Side-chain replacements in a minibinder against a Mycobacteriales histidine kinase

The target is a histidine kinase from Mycobacteriales, possibly a single domain of it.

Target sequence: MNTTVQAVIEHTLQASGLTYSELPGSHGGLPGLVVELPGERKLKTNTILTIGEHSVRVEAFVCRKPDENHEGVYRFLLRRNRRLYGVAYTLDNVGDIYLVGRMSLASVDADEIDRVLGQVLEAVDSDFNTLLELGFRSSIQKEWEWRVSRGESLKNLQAFAHLRPTTMQSAQRDEEESGNTIDEGDE

Starting binder sequence: SKIEKLEELIKEGFEREAEELIKFYKEYLKSRPGMSEEEAYYLFLVYHGNEPTYSEEFRKAIEKLL

This is the structural model for those sequences.
């Protein structure tokens, strides 16, 4: 039974071109697959499929516990849950945000796997920047300051350019708009 | 130990990031008392080793620990 279900899942993942691996070690004595869902805003969402006696459990990590604005974050998650298929946003024991759901063994086929994983990907990739803006604003601003002070790349923060500190916005703006940059680093 | 593996990130120059990651790892272990340390370490890095504020260099360093 579980071996047959795992084969259906693996065949579906292979046919979809998704990267996956078996979960190392014992996962509560149940087979587990780690599936990498590629996105545009959250580039990689790791999703665990655990094959149990009665169902396949889906668990996808979304982001760590929010630093701030917990009411705003949780209100957003609860409202978003109204439109999700097969999964819902929830918190783990320490407040990290996951999408969790279950598929009965009788429902597991290529279409249902694609539908549930597609919903995980759509939800996370659509909601990720909103969640970070709601719950991590101060941390994003501090990271901008840190990287600028060290001359480090800002590429992965560009989606949050509107959140950069005002002094950094002024400096960044001069580089982007000037075009002449004065050649301070290049001559 | 697994913590010693994470401490290698400090030697690679990621002291600020690694100290925070190690703190989160210890919390993760406590939140999952029935999970083996091998499984907890792997899942922790899979889930938490790719935070949006991590630099590309730090993410690559974490990947080497998997």
């Amino acid at each position: 039974m579980n071996t047959t279900v795992q084969a259906v899942i693996e065949h579906t993942l292979q046919a979809s071109g998704l990267t996956y691996s078996e979960l190392p070690g014992s996962h509560g004595g149940l087979p587990g697959l780690v599936v990498e869902l590629p996105g545009e805003r959250k580039l990689k969402t790791n999703t665990i499929l655990t094959i149990g006696e009665h169902s396949v459990r889906v668990e996808a990590f979304v982001c760590r516990k929010p630093d701030e604005n917990h009411e705003g974050v949780y209100r957003f998650l609860l409202r978003r849950n109204r439109r999700l298929y097969g999964v819902a946003y929830t918190l783990d024991n320490v407040g990290d945000i996951y999408l969790v759901g279950r598929m009965s063994l009788a429902s597991v086929d290529a279409d249902e796997i694609d539908r549930v994983l597609g919903q995980v990907l759509e939800a996370v990739d659509s909601d990720f920047n909103t969640l970070l803006e709601l719950g991590f604003r101060s941390s994003i601003q501090k990271e901008w300051e840190w990287r600028v002070s060290r001359g480090e790349s800002l590429k992965n923060l560009q989606a949050f350019a509107h959140l950069r500190p005002t002094t950094m916005q002024s400096a960044q703006r001069d580089e982007e708009e000037s075009g002449n940059t004065i050649d301070e680093g290049d001559e | 130990s697994k913590i010693e593996k994470l401490e290698e990130l400090i030697k690679e120059g990621f002291e600020r990031e690694a100290e925070e990651l190690i703190k989160f790892y210890k919390e993760y272990l406590k939140s999952r008392p029935g999970m083996s340390e091998e499984e907890a370490y792997y899942l922790f890095l899979v889930y938490h080793g790719n935070e949006p504020t991590y630099s590309e260099e730090f993410r690559k360093a974490i990947e080497k620990l998997l």

All structures and binding outcomes described here are computed predictions, not measurements.

Design 1 replaces L with N at binder position 43, in helix 3, and the prediction classes it as affinity-lowering. The original leucine rests against target L23 and I48, whereas with asparagine the binder cannot be placed reliably on the target. A polar amide is probably a poor partner for these aliphatic side chains. The starting design remains the running best.

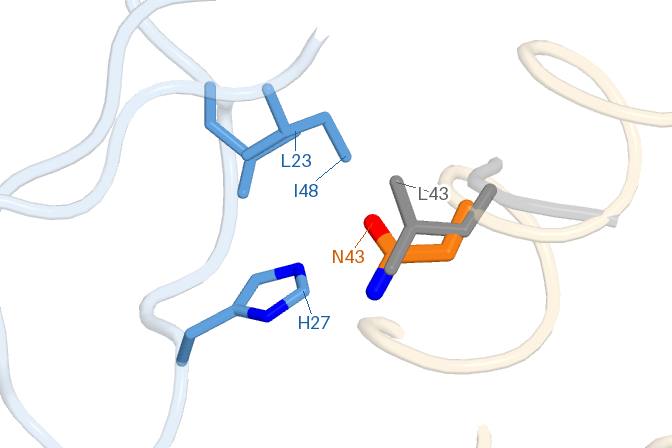
L to N at binder position 43 beside target L23, H27 and I48, with the old side chain gray, the new one orange and target residues blue. Dashes in these pictures mark polar contacts in a single prediction; the text goes by what most predictions agree on, which may be fewer bonds.

Design 2 combines F to R at position 24, in helix 2, with L to T at position 43. Their predicted effect is to improve binding over the running best. Binder R24 lies against target R64, as the phenylalanine did, while T43 only grazes target L23, H27 and I48. Nearby, binder Y47 gains contact with target A60 and a hydrogen bond to the backbone of target E59, and binder H48 gains a hydrogen bond to target Y98. A smaller side chain that retains a methyl group may let helix 3 settle closer to the target's strands, but neither replacement can be credited alone. Both are carried forward.

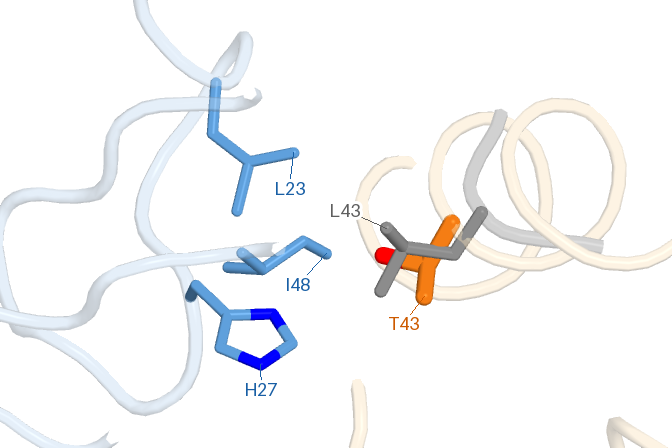
L to T at binder position 43, with target L23, H27 and I48.

Design 3, N to L at position 50 in the loop after helix 3, is predicted to be a much weaker binder than the running best. The asparagine makes only glancing contact with target K44, yet the leucine variant has no dependable bound arrangement. So light a contact hardly explains the loss, though the loop may need a small polar residue to hold its shape. N50 stays.

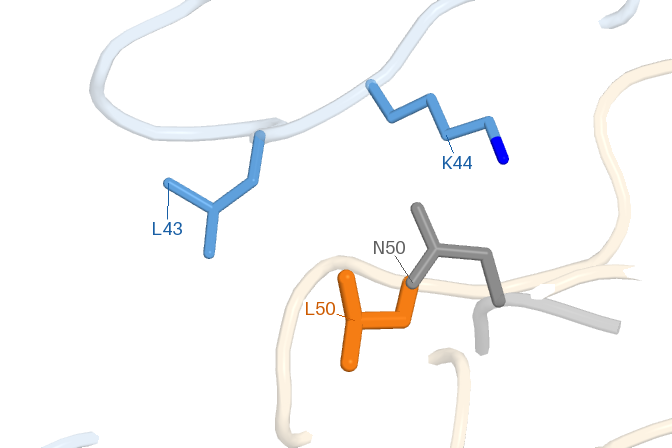
N to L at binder position 50, with target L43 and K44.

Design 4 makes the replacement T to I at position 53, in the same loop, and the computed verdict on binding is steady. Either residue lies against target E143 and hydrogen-bonds to target R147 through the backbone, which suggests that the threonine hydroxyl is dispensable. Added contacts from binder E39 to target G25 and from binder E51 to target F61 bring no clear benefit, and T53 is kept.

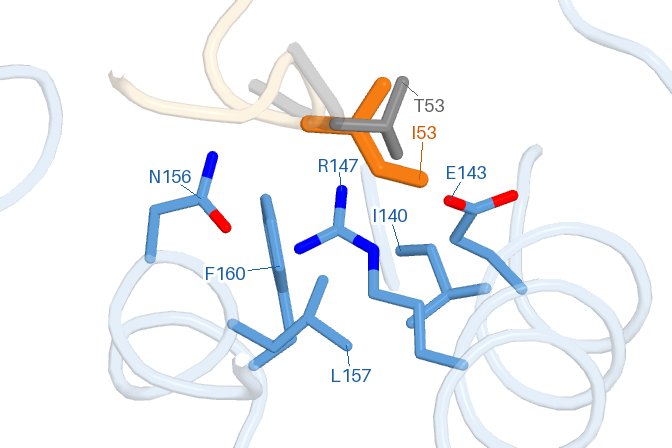
T to I at binder position 53, with target residues including E143, R147 and N156.

Design 5 pairs Y to F at position 42, in helix 3, with Y to R at loop position 54. Modeling suggests that the binder loses much of its affinity. In the running best, Y42 sits against target P24 and Y54 just brushes target N156, but the variant has no well-defined placement. The design removes a hydroxyl at one site and exchanges a ring for a positive charge at the other, and their effects cannot be separated. Neither replacement is kept.

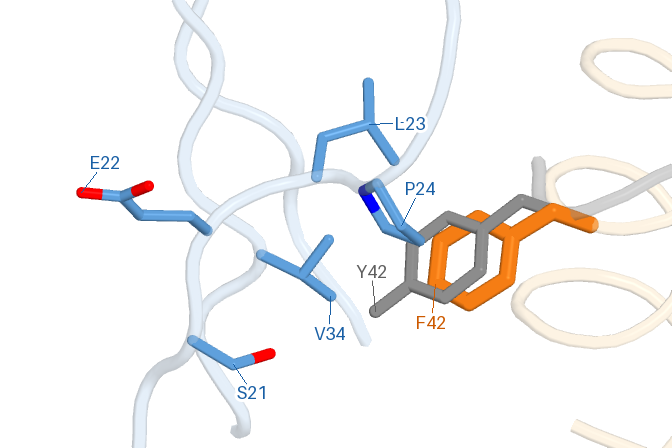
Y to F at binder position 42, with target residues including L23, P24 and V34.

Design 6, E to D at loop position 51, ties with the running best on predicted affinity. The glutamate only skims target F61 and R64, whereas the shorter aspartate forms a salt bridge with R64. However, binder H48 loses its hydrogen bond to target Y98, and binder E63 its salt bridge with target K44. The gain and losses may cancel, and E51 is retained.

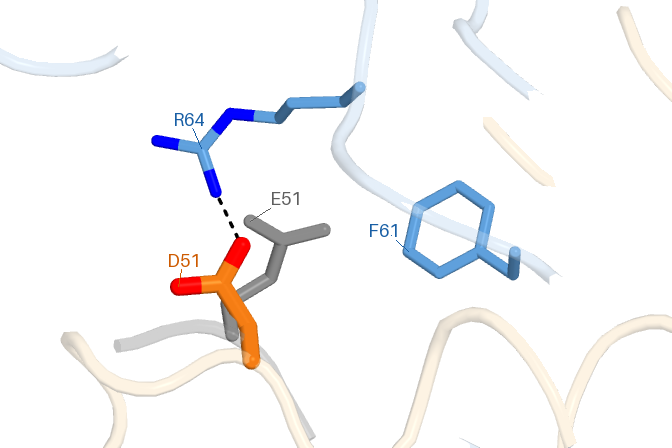
E to D at binder position 51, with target F61 and R64.

Design 7, Y to L at position 42, is classed by the prediction as affinity-preserving. Leucine keeps the tyrosine's contact with target P24 and also reaches target L23, so a nonpolar side chain appears sufficient, without ring or hydroxyl. This casts suspicion on the arginine at position 54 in design 5, although that replacement is not tested alone. The running best keeps Y42.

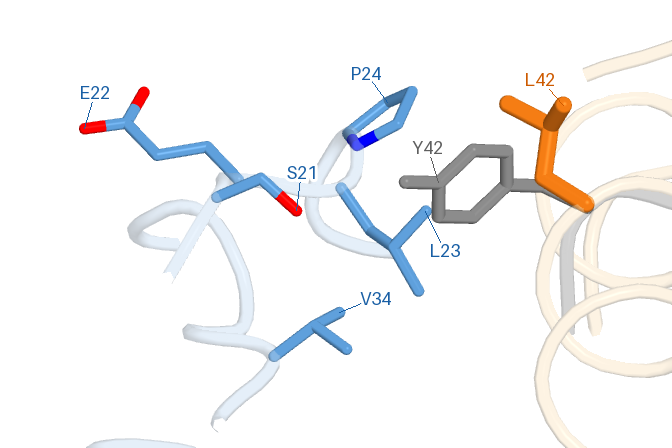
Y to L at binder position 42, with target residues including L23, P24 and V34.

Design 8 changes Y to H at position 47, in helix 3, and its expected effect is to improve binding. Like tyrosine, histidine nestles against target I48, E59, A60, F61 and Y98 and hydrogen-bonds to E59, although the bond to the E59 backbone disappears. Binder V46 now touches target I48 and binder E51 rests on target F61, while binder P52 loses a backbone hydrogen bond to target N156. The smaller ring may fit this partly hydrophobic site more snugly while still offering the acid a polar partner. This design becomes the running best.

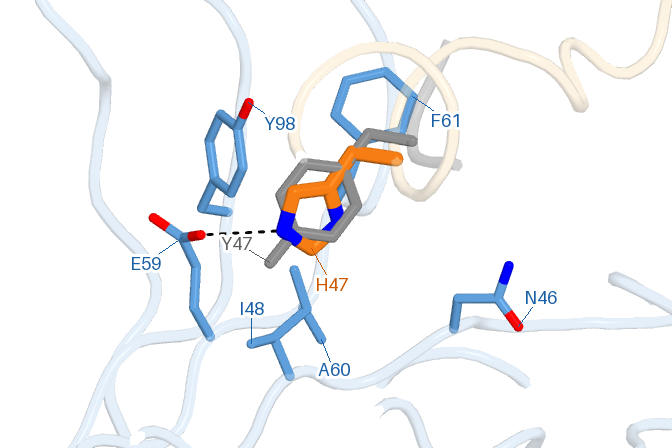
Y to H at binder position 47, with target N46, I48, E59, A60, F61 and Y98.

Design 9 carries S to T at position 31, in helix 2, and E to Y at position 38, in helix 3. It is modeled as a far weaker binder than the running best. Beforehand, S31 makes a backbone hydrogen bond to target N93 and E38 lies against target G25; afterward, no bound position can be trusted. Both replacements add bulk beside target loops, so crowding at either site is plausible. Both are discarded.

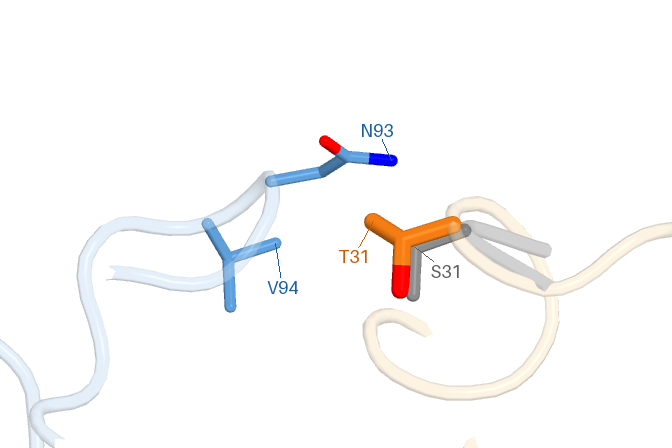
S to T at binder position 31, with target N93 and V94.

Design 10 joins V to E at position 46, in helix 3, with P to F at loop position 52. The predicted verdict is sharply worsened binding. Binder V46 fits against target V34, N46 and I48, with a backbone hydrogen bond to N46, and binder P52 rests on target F128 and F160. The variant finds no convincing placement. A charge in the largely hydrophobic site could be responsible, as could exchanging a loop-stiffening proline for a large ring. Neither replacement is carried forward.

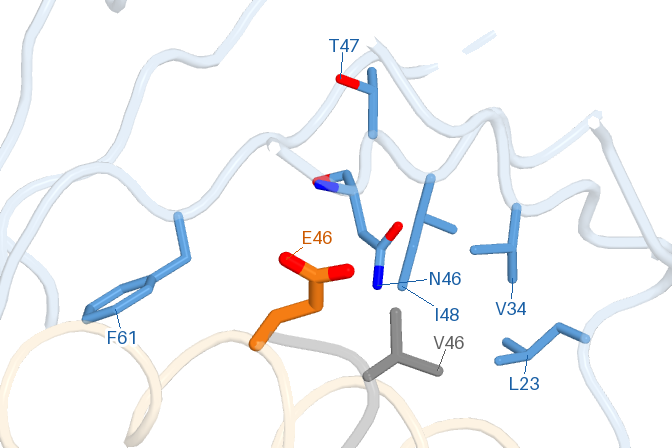
V to E at binder position 46, laid onto the earlier design's pose, with target residues including V34, N46 and I48.

Design 11 is E to F at position 20, in helix 2, and modeling suggests that the binder gains affinity. The glutamate has no consistent target contact, and the phenylalanine only lightly meets target R64, while binder E51 loses its contact with target F61. Aromatic rings can pair favorably with arginine, but these contacts do not account well for the gain. F20 joins the running best.

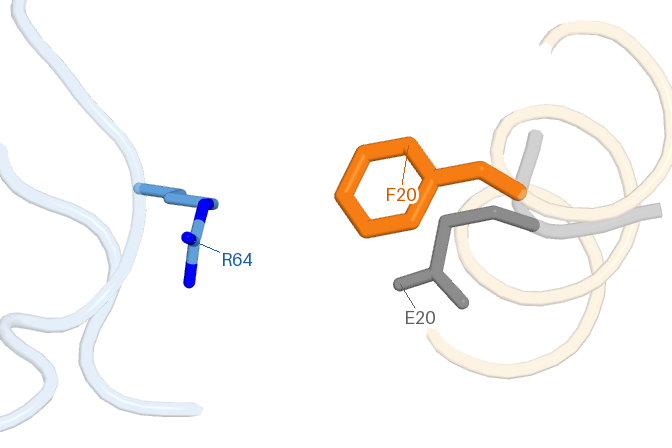
E to F at binder position 20, with target R64.

Design 12, T to Y at position 43, loses heavily to the running best on predicted affinity. Threonine only brushes target L23, I48 and E59, whereas tyrosine presses against L23 and I48. Elsewhere, binder E27 loses contact with target V94, and binder N50 loses a hydrogen bond to the backbone of target K44. The large ring may wedge the surfaces apart, improving local contact at the expense of the wider fit. Taken with the asparagine result, this suggests a site that prefers modest size and some nonpolar character. T43 stays.

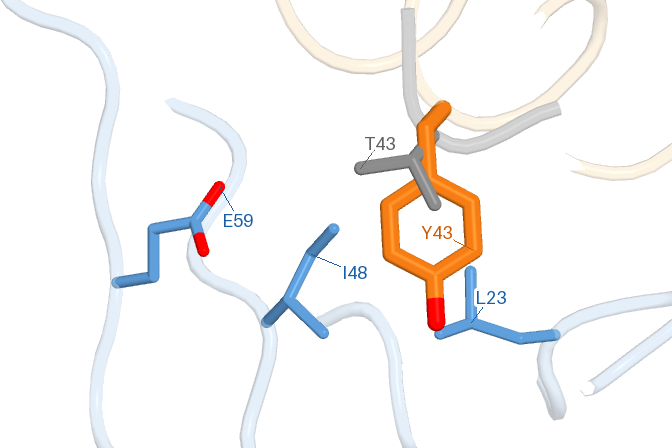
T to Y at binder position 43, with target L23, I48 and E59.

Design 13 combines R to H at position 16, in helix 2, with V to A at position 46, and the prediction classes it as strongly affinity-lowering. Binder R16 forms a salt bridge with target E143 and lies against target W146, but the shorter, mostly neutral histidine has no lasting target contact. Binder A46 keeps the contact with target V34 and the backbone hydrogen bond to target N46, yet no longer packs against N46 or I48. Binder E39 gains contact with target H27, while binder E27 leaves target V94. Either replacement could drive the loss, and both are dropped.

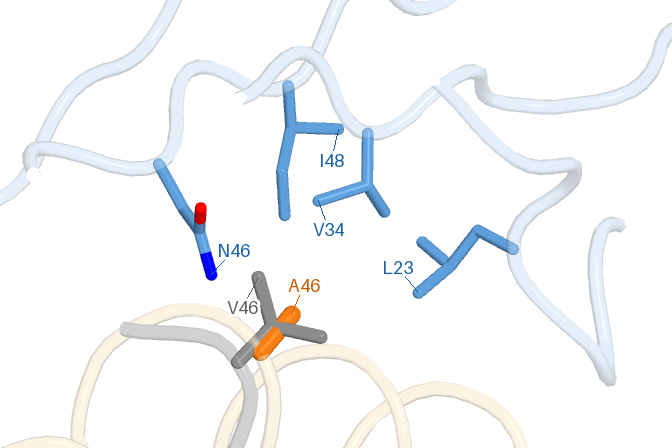
V to A at binder position 46, with target L23, V34, N46 and I48.

Design 14, I to V at position 62 in helix 4, is predicted to do essentially nothing to binding. Neither residue makes a persistent contact with the target, and the only gain is a contact between binder V46 and target L23. Removing one carbon away from the interface appears to be tolerated. I62 is retained.

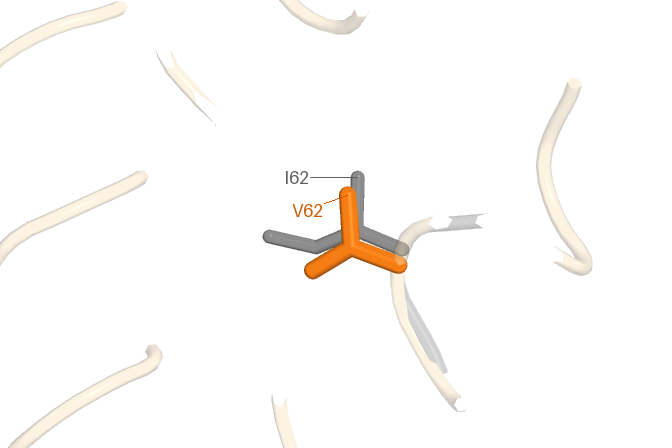
I to V at binder position 62, with no target residue close enough to be drawn.

Design 15, N to S at position 50, is about level with the running best in predicted binding. Asparagine hydrogen-bonds to the backbone of target K44, whereas serine only grazes that residue, so the bond seems dispensable. Since serine is tolerated and leucine is not, small size or polarity probably matters more here. The running best is unchanged.

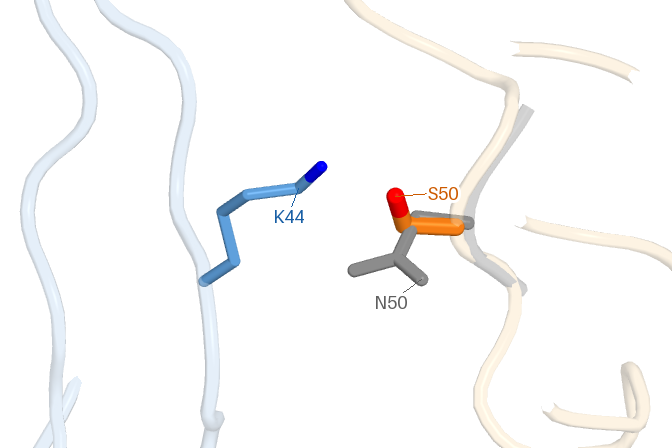
N to S at binder position 50, with target K44.

The overall best is design 11, which carries E to F at position 20, F to R at position 24, L to T at position 43 and Y to H at position 47. It is predicted to bind far better than the starting design, with a confidently modeled interface in which binder R24 now forms a salt bridge with target D96.

Final binder sequence: SKIEKLEELIKEGFEREAEFLIKRYKEYLKSRPGMSEEEAYYTFLVHHGNEPTYSEEFRKAIEKLL

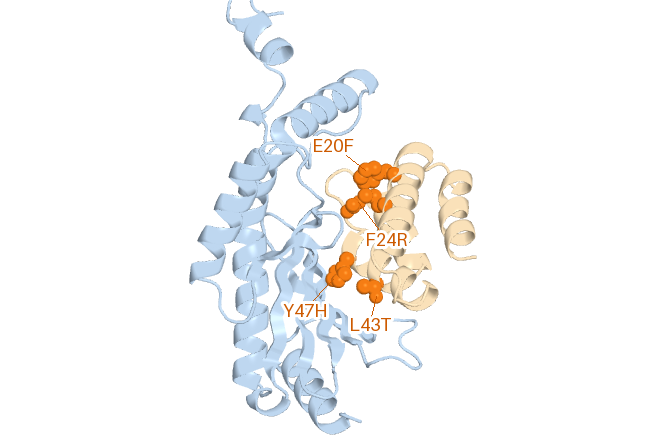
The whole final complex, with the target pale blue, the binder pale orange and side chains that differ from the start as orange spheres.

The predictions favor a binder whose helix 3 fits closely against the target's strands. At binder position 47 they prefer a compact ring that can hydrogen-bond to target E59 while lying against I48, F61 and Y98, with binder H48 alongside engaging target F61 and Y98. Position 46 appears suited to valine against target V34 and I48, position 43 to a modest, partly nonpolar residue such as threonine, and position 42 to tyrosine or leucine against target P24. Position 50 is best kept small and polar, and phenylalanine outperforms glutamate at position 20.

Around this center, the favored model pairs binder R16, R24 and R32 with target E143, D96 and D92, respectively, and binder E63 with target K44. It also rests binder P52 on target F128 and uses backbone hydrogen bonds from binder S31 and T53. The predictions argue against asparagine or tyrosine at position 43 and leucine at position 50. Glutamate or alanine at 46, histidine at 16, threonine at 31, tyrosine at 38, phenylalanine at 42 or 52 and arginine at 54 warrant caution, though each fares poorly only as part of a pair and none is tested alone.